The target is an antibiotic biosynthesis monooxygenase from Flavobacteriaceae, and the sequence shown may be only one domain of it.

Target sequence: MGLSNCETNKENELLDRISKLENEGQLVVQIAELVIDPNKLEAYTVLLQEGIKASVEIEPGVLSLYAMADKEQPNKITVVEIYAGMAAYESHITSPHFLKYKNGTLAMVESLVLTRTIPIIFAAKSN

The binder is a nanobody (VHH) of 113 residues, numbered sequentially along the chain shown.

Starting binder sequence: DVQLVESGGGLVQPGGSLRLSCAASESALIKSYMAWYRQGPGEQRELVAVIGISGRTAYADSVKGRFTISRDNAKNMVYLLMSNLRPEDTAVYYCNRLSPGPWGQGTQVTVSS

Modelled complex:
Amino acid sequence: MGLSNCETNKENELLDRISKLENEGQLVVQIAELVIDPNKLEAYTVLLQEGIKASVEIEPGVLSLYAMADKEQPNKITVVEIYAGMAAYESHITSPHFLKYKNGTLAMVESLVLTRTIPIIFAAKSN
Amino acid sequence: DVQLVESGGGLVQPGGSLRLSCAASESALIKSYMAWYRQGPGEQRELVAVIGISGRTAYADSVKGRFTISRDNAKNMVYLLMSNLRPEDTAVYYCNRLSPGPWGQGTQVTVSS
Repeated sequence: MGLSNCETNKENELLDRISKLENEGQLVVQIAELVIDPNKLEAYTVLLQEGIKASVEIEPGVLSLYAMADKEQPNKITVVEIYAGMAAYESHITSPHFLKYKNGTLAMVESLVLTRTIPIIFAAKSN
Repeated sequence: DVQLVESGGGLVQPGGSLRLSCAASESALIKSYMAWYRQGPGEQRELVAVIGISGRTAYADSVKGRFTISRDNAKNMVYLLMSNLRPEDTAVYYCNRLSPGPWGQGTQVTVSS
């Protein structure tokens, strides 16, 4: 089966698509900074992973969602979000899997700050 | 200092209808993604409806087909039309952006026969 070649081409295609959309000024690039109730962090992390996996799998306009925890304060989580445009972003926040994540985590999130950004560069090692 | 004020709640029989209103003190609030949430007795707060800037809507499975979210940007209003109400819809209803707070006082809806 030729899935390994498709996977390598898929990664290159994503970076090319991001670069094209950035050059055209269409990307929506956003940083979410969350503070999670430390007593609910494990449960939150499961729901976050499920939401991100579903979003990337189902929505062609969700180009990248990377989530990471502060090493010293793991309940402080940052998500770097890249969407193909405003229509893609609006479709994402009105999707069934986003609503499931939002409802499942409402009581776990102590604060959320969303910052719209202007990207400088997206790079990844290709080999 | 922007405020969202919920109104339109009340006592209604099962199968009845109500329209909730969310008034914003400034138009900037209404020009963003808006949502209705509810919190029933002894329950966690849940998101029930979302409306986007373009007017695209989404609903929780528990209310789909019975509730309609809408907005009137000229009046700085967001609405929730609730139809075919059930006892399970009994809750304090809140409007907000897609954020974990802060919350207003909400408006109580009680569905009882």

The starting nanobody was modelled against a largely helical surface of the target, from Tyr89 to Leu106, together with the nearby stretch from Val109 to Leu112. This surface is mixed. Ile93, Phe98, Leu99 and Leu106 are greasy, Glu90 is acidic, Lys102 is basic, and Ser91, Thr94 and Asn103 are polar.

In the binder, CDR1 and CDR2 lay near Glu90 and Thr94, CDR3 lay near Phe98 and Lys102, and the framework residues Tyr37, Arg45 and Leu47 covered Leu99, Asn103 and Leu106. Structures and outcomes alike are computed predictions; no binding was measured. Each trial was compared with the parent sequence, meaning the best design up to that point.

## Trial 1: two mutations in CDR3

The first trial combined p.Leu98Arg + p.Ser99Glu, and predicted affinity was much lower, so the parent sequence stayed as it was. In the parent, the binder's Leu98 sat against the target's Ile93 and Phe98 and made a backbone hydrogen bond to Lys102, while Ser99 only grazed Lys102. The mutant complex could not be modelled with confidence, so its contacts cannot be read. A charged arginine probably suited the greasy Ile93 and Phe98 poorly, but the pair does not show which mutation did the harm.

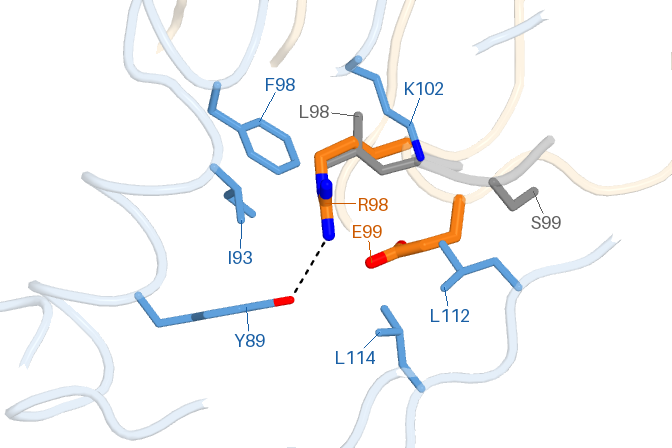
Close-up of p.Leu98Arg + p.Ser99Glu, with the old side chains in gray, the new ones in orange and target residues including Ile93, Phe98 and Lys102 in blue. Only one of the repeated predictions is pictured each time, with dashes for its possible hydrogen bonds; a bond that most other predictions lack is treated as absent in the text.

## Trial 2: two mutations in CDR2

With p.Arg56Ser + p.Tyr59Trp, predicted affinity was again much lower, and the parent sequence was kept. The binder's Arg56 had rested against the target's Glu90, Ser91 and Thr94, with a hydrogen bond to Thr94; Tyr59 had touched Leu99 only lightly. No reliable placement of the mutant emerged. Tryptophan's extra bulk at position 59 may have been hard to fit, though the two changes were never separated.

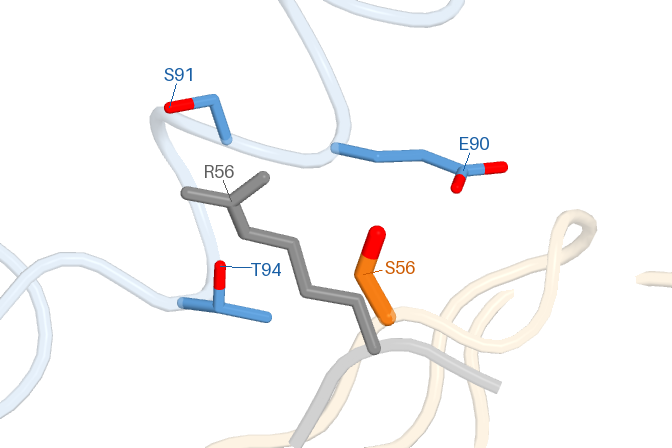
Close-up of p.Arg56Ser, with the target's Glu90, Ser91 and Thr94 drawn.

## Trial 3: positions 52 and 56

The pair p.Gly52Arg + p.Arg56Gln was tried on the unchanged parent sequence. Predicted affinity was much lower, and the mutations were dropped. Gly52 had lain in light contact with the target's Glu90, beside the broader contacts of Arg56. The model gave no trustworthy pose for the double mutant. Replacing glycine, which has no side chain, with long arginine may have crowded the interface, but the share owed to Gln56 is unknown.

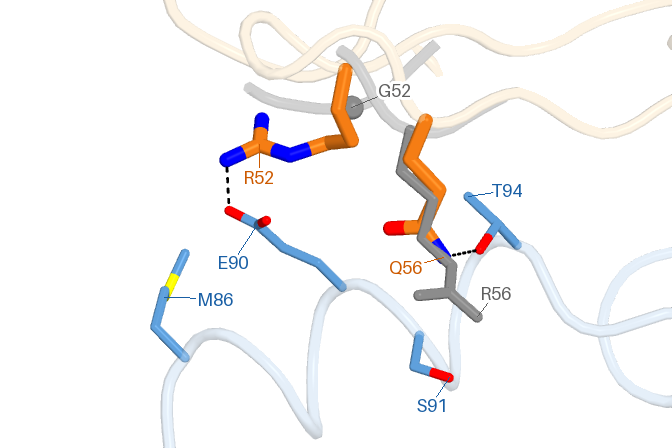
Close-up of p.Gly52Arg + p.Arg56Gln, with the target's Met86, Glu90, Ser91 and Thr94 drawn.

## Trial 4: position 53 in CDR2

For p.Ile53Ser, predicted affinity was about the same, so the parent sequence did not change. The binder's Ile53 had reached the target's Glu90 through a backbone hydrogen bond, with no notable contact from its greasy side chain. In the mutant, Ser53 instead made a side-chain hydrogen bond to Glu90. One polar link to the acid replaced another, which may be why the prediction hardly moved.

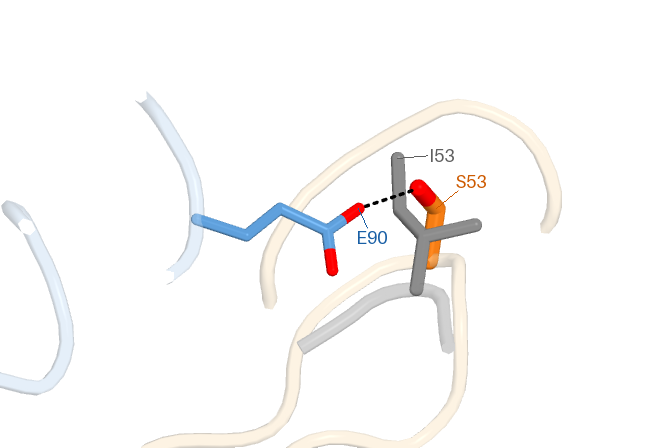
Close-up of p.Ile53Ser, with the target's Glu90 drawn.

## Trial 5: position 56 in CDR2

Here p.Arg56Thr was tested alone, and predicted affinity was essentially unchanged. The parent sequence remained in place. Arg56 had touched Glu90, Ser91 and Thr94 of the target and hydrogen-bonded to Thr94. Thr56 kept contact with Glu90 and Thr94 and formed a hydrogen bond to Glu90, but lost Ser91. Threonine is shorter, yet still polar, and that polarity may have been enough to hold the prediction level.

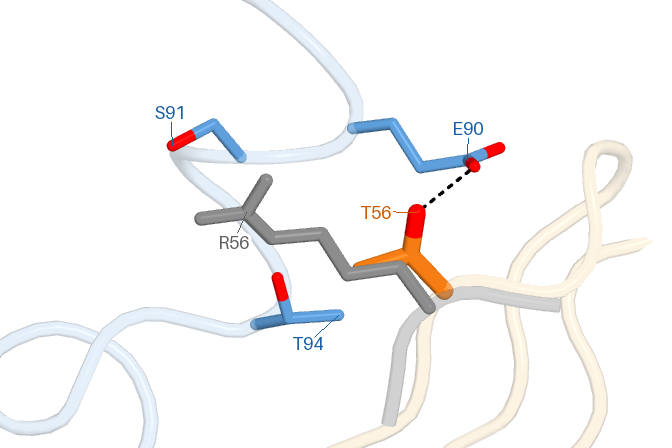
Close-up of p.Arg56Thr, with the target's Glu90, Ser91 and Thr94 drawn.

## Trial 6: position 56 again

The mutation p.Arg56Lys also left predicted affinity about level, and it was not carried forward. Of arginine's contacts, lysine kept only the one with the target's Glu90; Ser91, Thr94 and the hydrogen bond to Thr94 were lost. Lysine does preserve the positive charge beside an acidic residue, which may have offset the thinner contact.

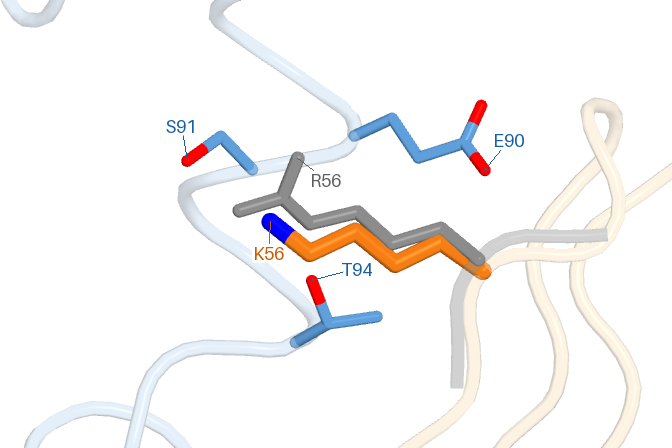
Close-up of p.Arg56Lys, with the target's Glu90, Ser91 and Thr94 drawn.

## Trial 7: position 99 in CDR3

When p.Ser99Asn was introduced, predicted affinity was higher, and the mutant became the new parent sequence. Ser99 had only brushed the target's Lys102. Asn99 hydrogen-bonded to Lys102 and also lay against Leu112. Elsewhere, the binder's Val50 gained contact with Leu99, while Leu98 lost its backbone hydrogen bond to Lys102 and Pro100 lost Val109 and Ser111. Asparagine's longer polar side chain probably helped it engage Lys102.

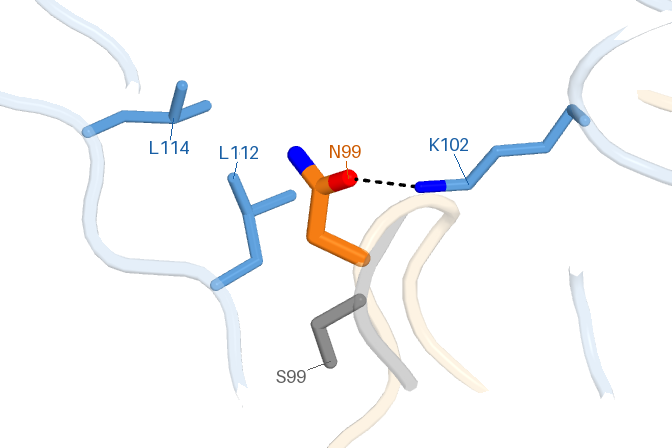
Close-up of p.Ser99Asn, with the target's Lys102, Leu112 and Leu114 drawn.

## Trial 8: position 52 alone

On the Asn99 parent, p.Gly52His was tested by itself. Predicted affinity was much lower, and glycine was retained. Gly52 had made only slight contact with the target's Glu90, and the histidine version yielded no dependable pose to compare. As a single mutation, it ties the loss to position 52. The likeliest reason is size: a bulky ring now had to fit where there had been no side chain.

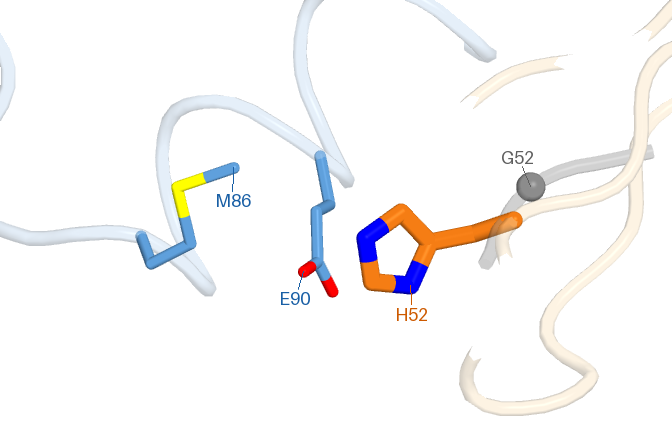
Close-up of p.Gly52His, with the target's Met86 and Glu90 drawn.

## Trial 9: position 33 in CDR1

For p.Tyr33Glu, predicted affinity was higher, and Glu33 entered the parent sequence. Tyr33 had covered the target's Tyr89, Glu90 and Ile93. Glu33 kept only Ile93 and brought a second negative charge close to Glu90, while the binder's Val50 lost its contact with Leu99. Like charges repel and contacts were lost, so the modelled interface does not explain this gain.

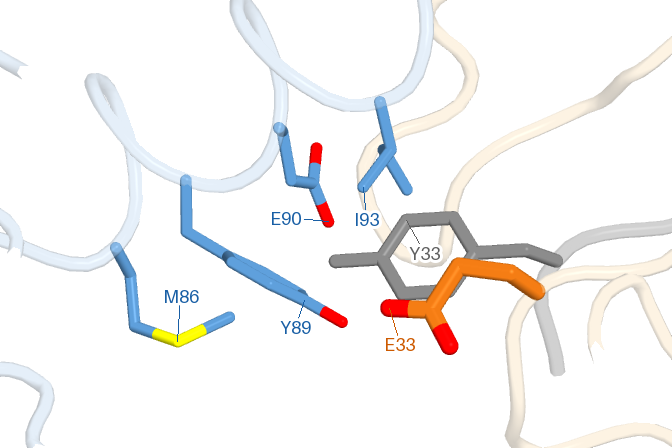
Close-up of p.Tyr33Glu, with the target's Met86, Tyr89, Glu90 and Ile93 drawn.

## Trial 10: positions 53 and 58

The next pair was p.Ile53Arg + p.Ala58Gly. Predicted affinity was higher, and both mutations were carried forward. Arg53 kept the backbone hydrogen bond to the target's Glu90, although its positive charge came near Arg116. Gly58 barely reached Thr94 and Leu99, which Ala58 had covered, but the binder's Val50 now touched both, and Arg56 gained a hydrogen bond to Ser91. Smaller glycine may have made room for Val50; even so, the gain cannot be assigned to either mutation.

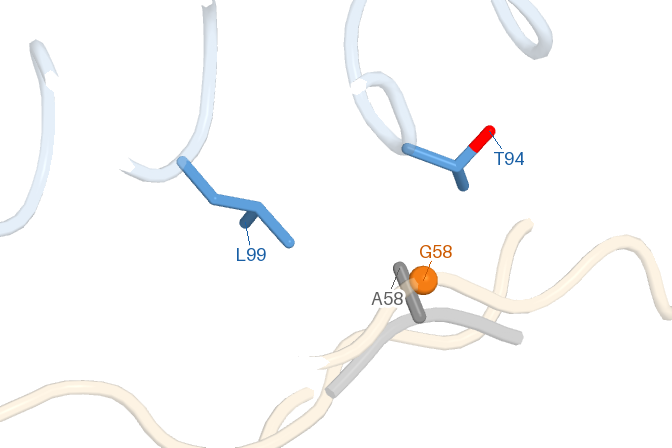
Close-up of p.Ala58Gly, with the target's Thr94 and Leu99 drawn.

## Trial 11: positions 52 and 99

Combining p.Gly52Arg + p.Asn99Glu made predicted affinity much lower, and the parent sequence was left alone. Asn99 had supplied a hydrogen bond to the target's Lys102 and contact with Leu112; Gly52 had sat lightly by Glu90. The mutant's position on the target could not be predicted reliably. Since glutamate and Lys102 carry opposite charges, charge at position 99 does not explain the drop. The bulk of Arg52 may, but the pair leaves this open.

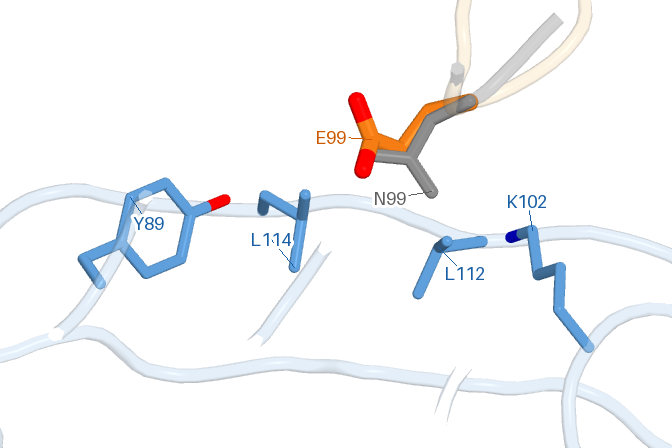
Close-up of p.Asn99Glu, with the target's Tyr89, Lys102, Leu112 and Leu114 drawn.

## Trial 12: positions 52 and 53

With p.Gly52Phe + p.Arg53Lys, predicted affinity was much lower, so neither mutation was kept. This time the contacts could be read. Phe52 lay against the target's Glu90, Ile93 and Thr94, but Lys53 had no lasting contact, and the backbone hydrogen bond from position 53 to Glu90 was gone. The binder's Leu47 lost Leu99 and Val50 lost Thr94, while Leu98 regained a backbone hydrogen bond to Lys102. Bulky phenylalanine may have displaced its neighbors, though Lys53 could have contributed.

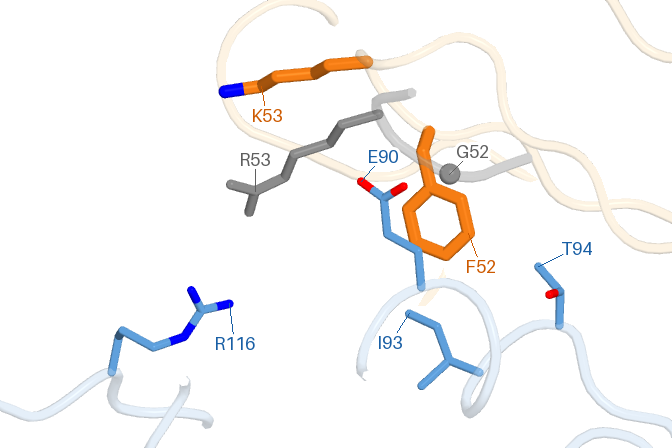
Close-up of p.Gly52Phe + p.Arg53Lys, with the target's Glu90, Ile93, Thr94 and Arg116 drawn.

## Trial 13: position 31 in CDR1

The mutation p.Lys31Phe left predicted affinity about the same, and lysine stayed in the parent sequence. Neither Lys31 nor Phe31 made a steady contact with the target. A basic side chain became a large aromatic one with little predicted effect, probably because position 31 sits away from the interface.

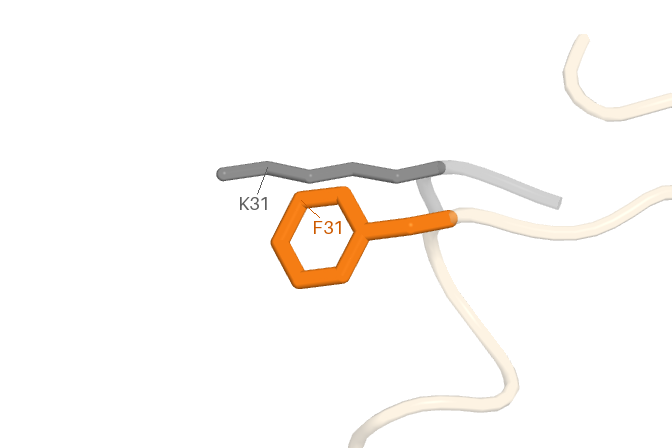
Close-up of p.Lys31Phe, where no target residue is close enough to be drawn.

## Trial 14: positions 30 and 52

Once p.Ile30Ser + p.Gly52Ser was applied, predicted affinity was higher, and both serines joined the parent sequence. Position 30 had no steady target contact before or after. Ser52, by contrast, hydrogen-bonded to the target's Glu90 and lay against it, where Gly52 had only skimmed it. Arg53 lost its backbone hydrogen bond to Glu90, and Glu33 was no longer close to that acid. A small polar side chain at position 52 probably suited Glu90, though the two mutations were not tested apart.

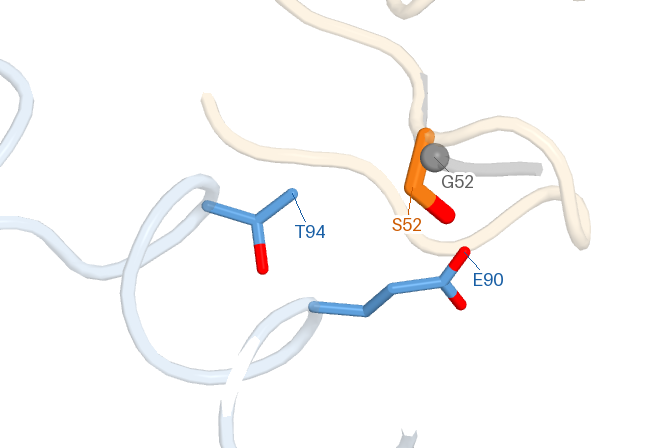
Close-up of p.Gly52Ser, with the target's Glu90 and Thr94 drawn.

## Trial 15: positions 52 and 56

Against this parent, p.Ser52Arg + p.Arg56Asn gave much lower predicted affinity and was set aside. Ser52 had bonded to the target's Glu90, and Arg56 had touched Glu90 and Ser91, with a hydrogen bond to Ser91. No believable arrangement of the mutant was found. Arginine's charge should have attracted Glu90, so its size is the likelier problem, but Asn56 may share the blame.

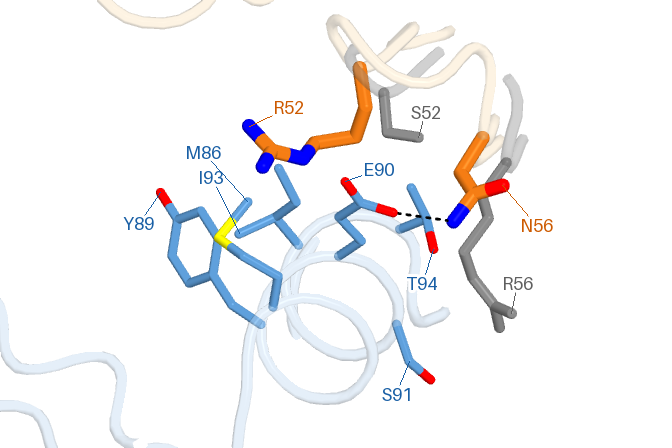
Close-up of p.Ser52Arg + p.Arg56Asn, with target residues including Glu90, Ser91, Ile93 and Thr94 drawn.

## Trial 16: position 56 in the newer parent

Tested again in the changed surroundings, p.Arg56Lys left predicted affinity about where it was, and arginine was retained. Lys56 kept contact with the target's Glu90 and Ser91 and added Thr94, but gave up the hydrogen bond to Ser91. As before, the positive charge beside Glu90 was preserved, which may account for the level result.

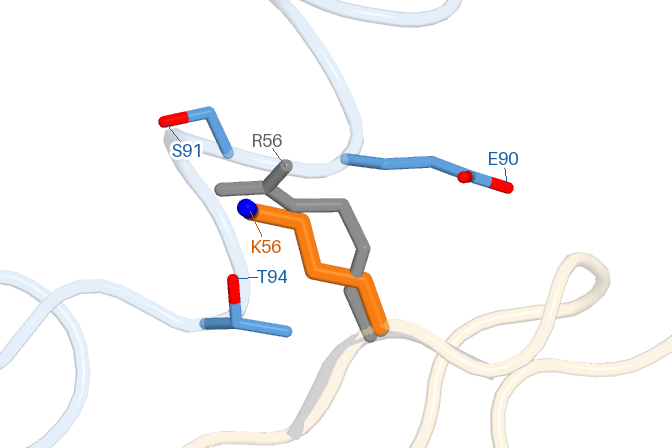
Close-up of p.Arg56Lys, with the target's Glu90, Ser91 and Thr94 drawn.

## The final design

The best design was the parent sequence after Trial 14. It carried p.Ile30Ser + p.Tyr33Glu + p.Gly52Ser + p.Ile53Arg + p.Ala58Gly + p.Ser99Asn, and its predicted affinity was much higher than that of the starting nanobody.

Final binder sequence: DVQLVESGGGLVQPGGSLRLSCAASESALSKSEMAWYRQGPGEQRELVAVISRSGRTGYADSVKGRFTISRDNAKNMVYLLMSNLRPEDTAVYYCNRLNPGPWGQGTQVTVSS

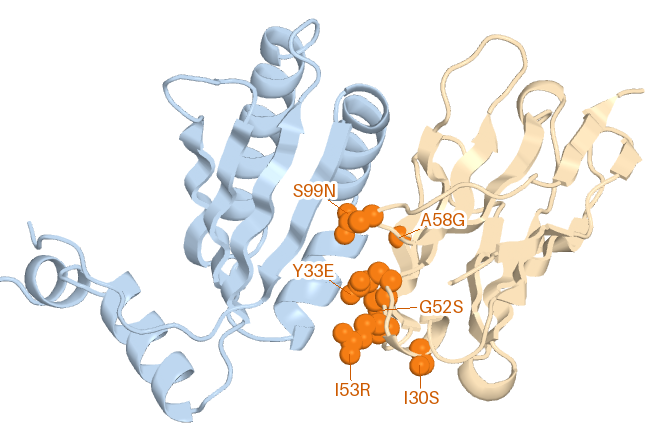
The whole final complex, with the target in pale blue, the binder in pale orange and the side chains that differ from the start as orange spheres.

## What this target wants from a binder

The predictions favor small, polar side chains opposite the target's Glu90. Ser52 and Ser54 both hydrogen-bonded to it in the final model. Position 52 was the most sensitive site tested: histidine alone was strongly unfavorable, and arginine and phenylalanine failed in every pair that included them. Bulk there is best avoided.

Position 56 was more forgiving. Arginine, lysine and threonine gave similar predictions, while serine, glutamine and asparagine appeared only in losing pairs and remain unjudged. Position 53 also tolerated change, since serine matched isoleucine and arginine was part of a winning pair.

In CDR3, the predictions favor asparagine at position 99, facing Lys102 and Leu112. A greasy residue at position 98 suits Ile93 and Phe98; arginine there failed, but only alongside a second mutation. Glutamate at position 33 was favored for reasons the contacts do not reveal.

The rest of the interface was greasy and was never varied: Val50 on Thr94 and Leu99, Leu47 on Leu99 and Asn103, and Tyr37 and Arg45 on Leu106. Keeping these residues is the cautious choice. Position 31, with no steady contact, offered little to gain.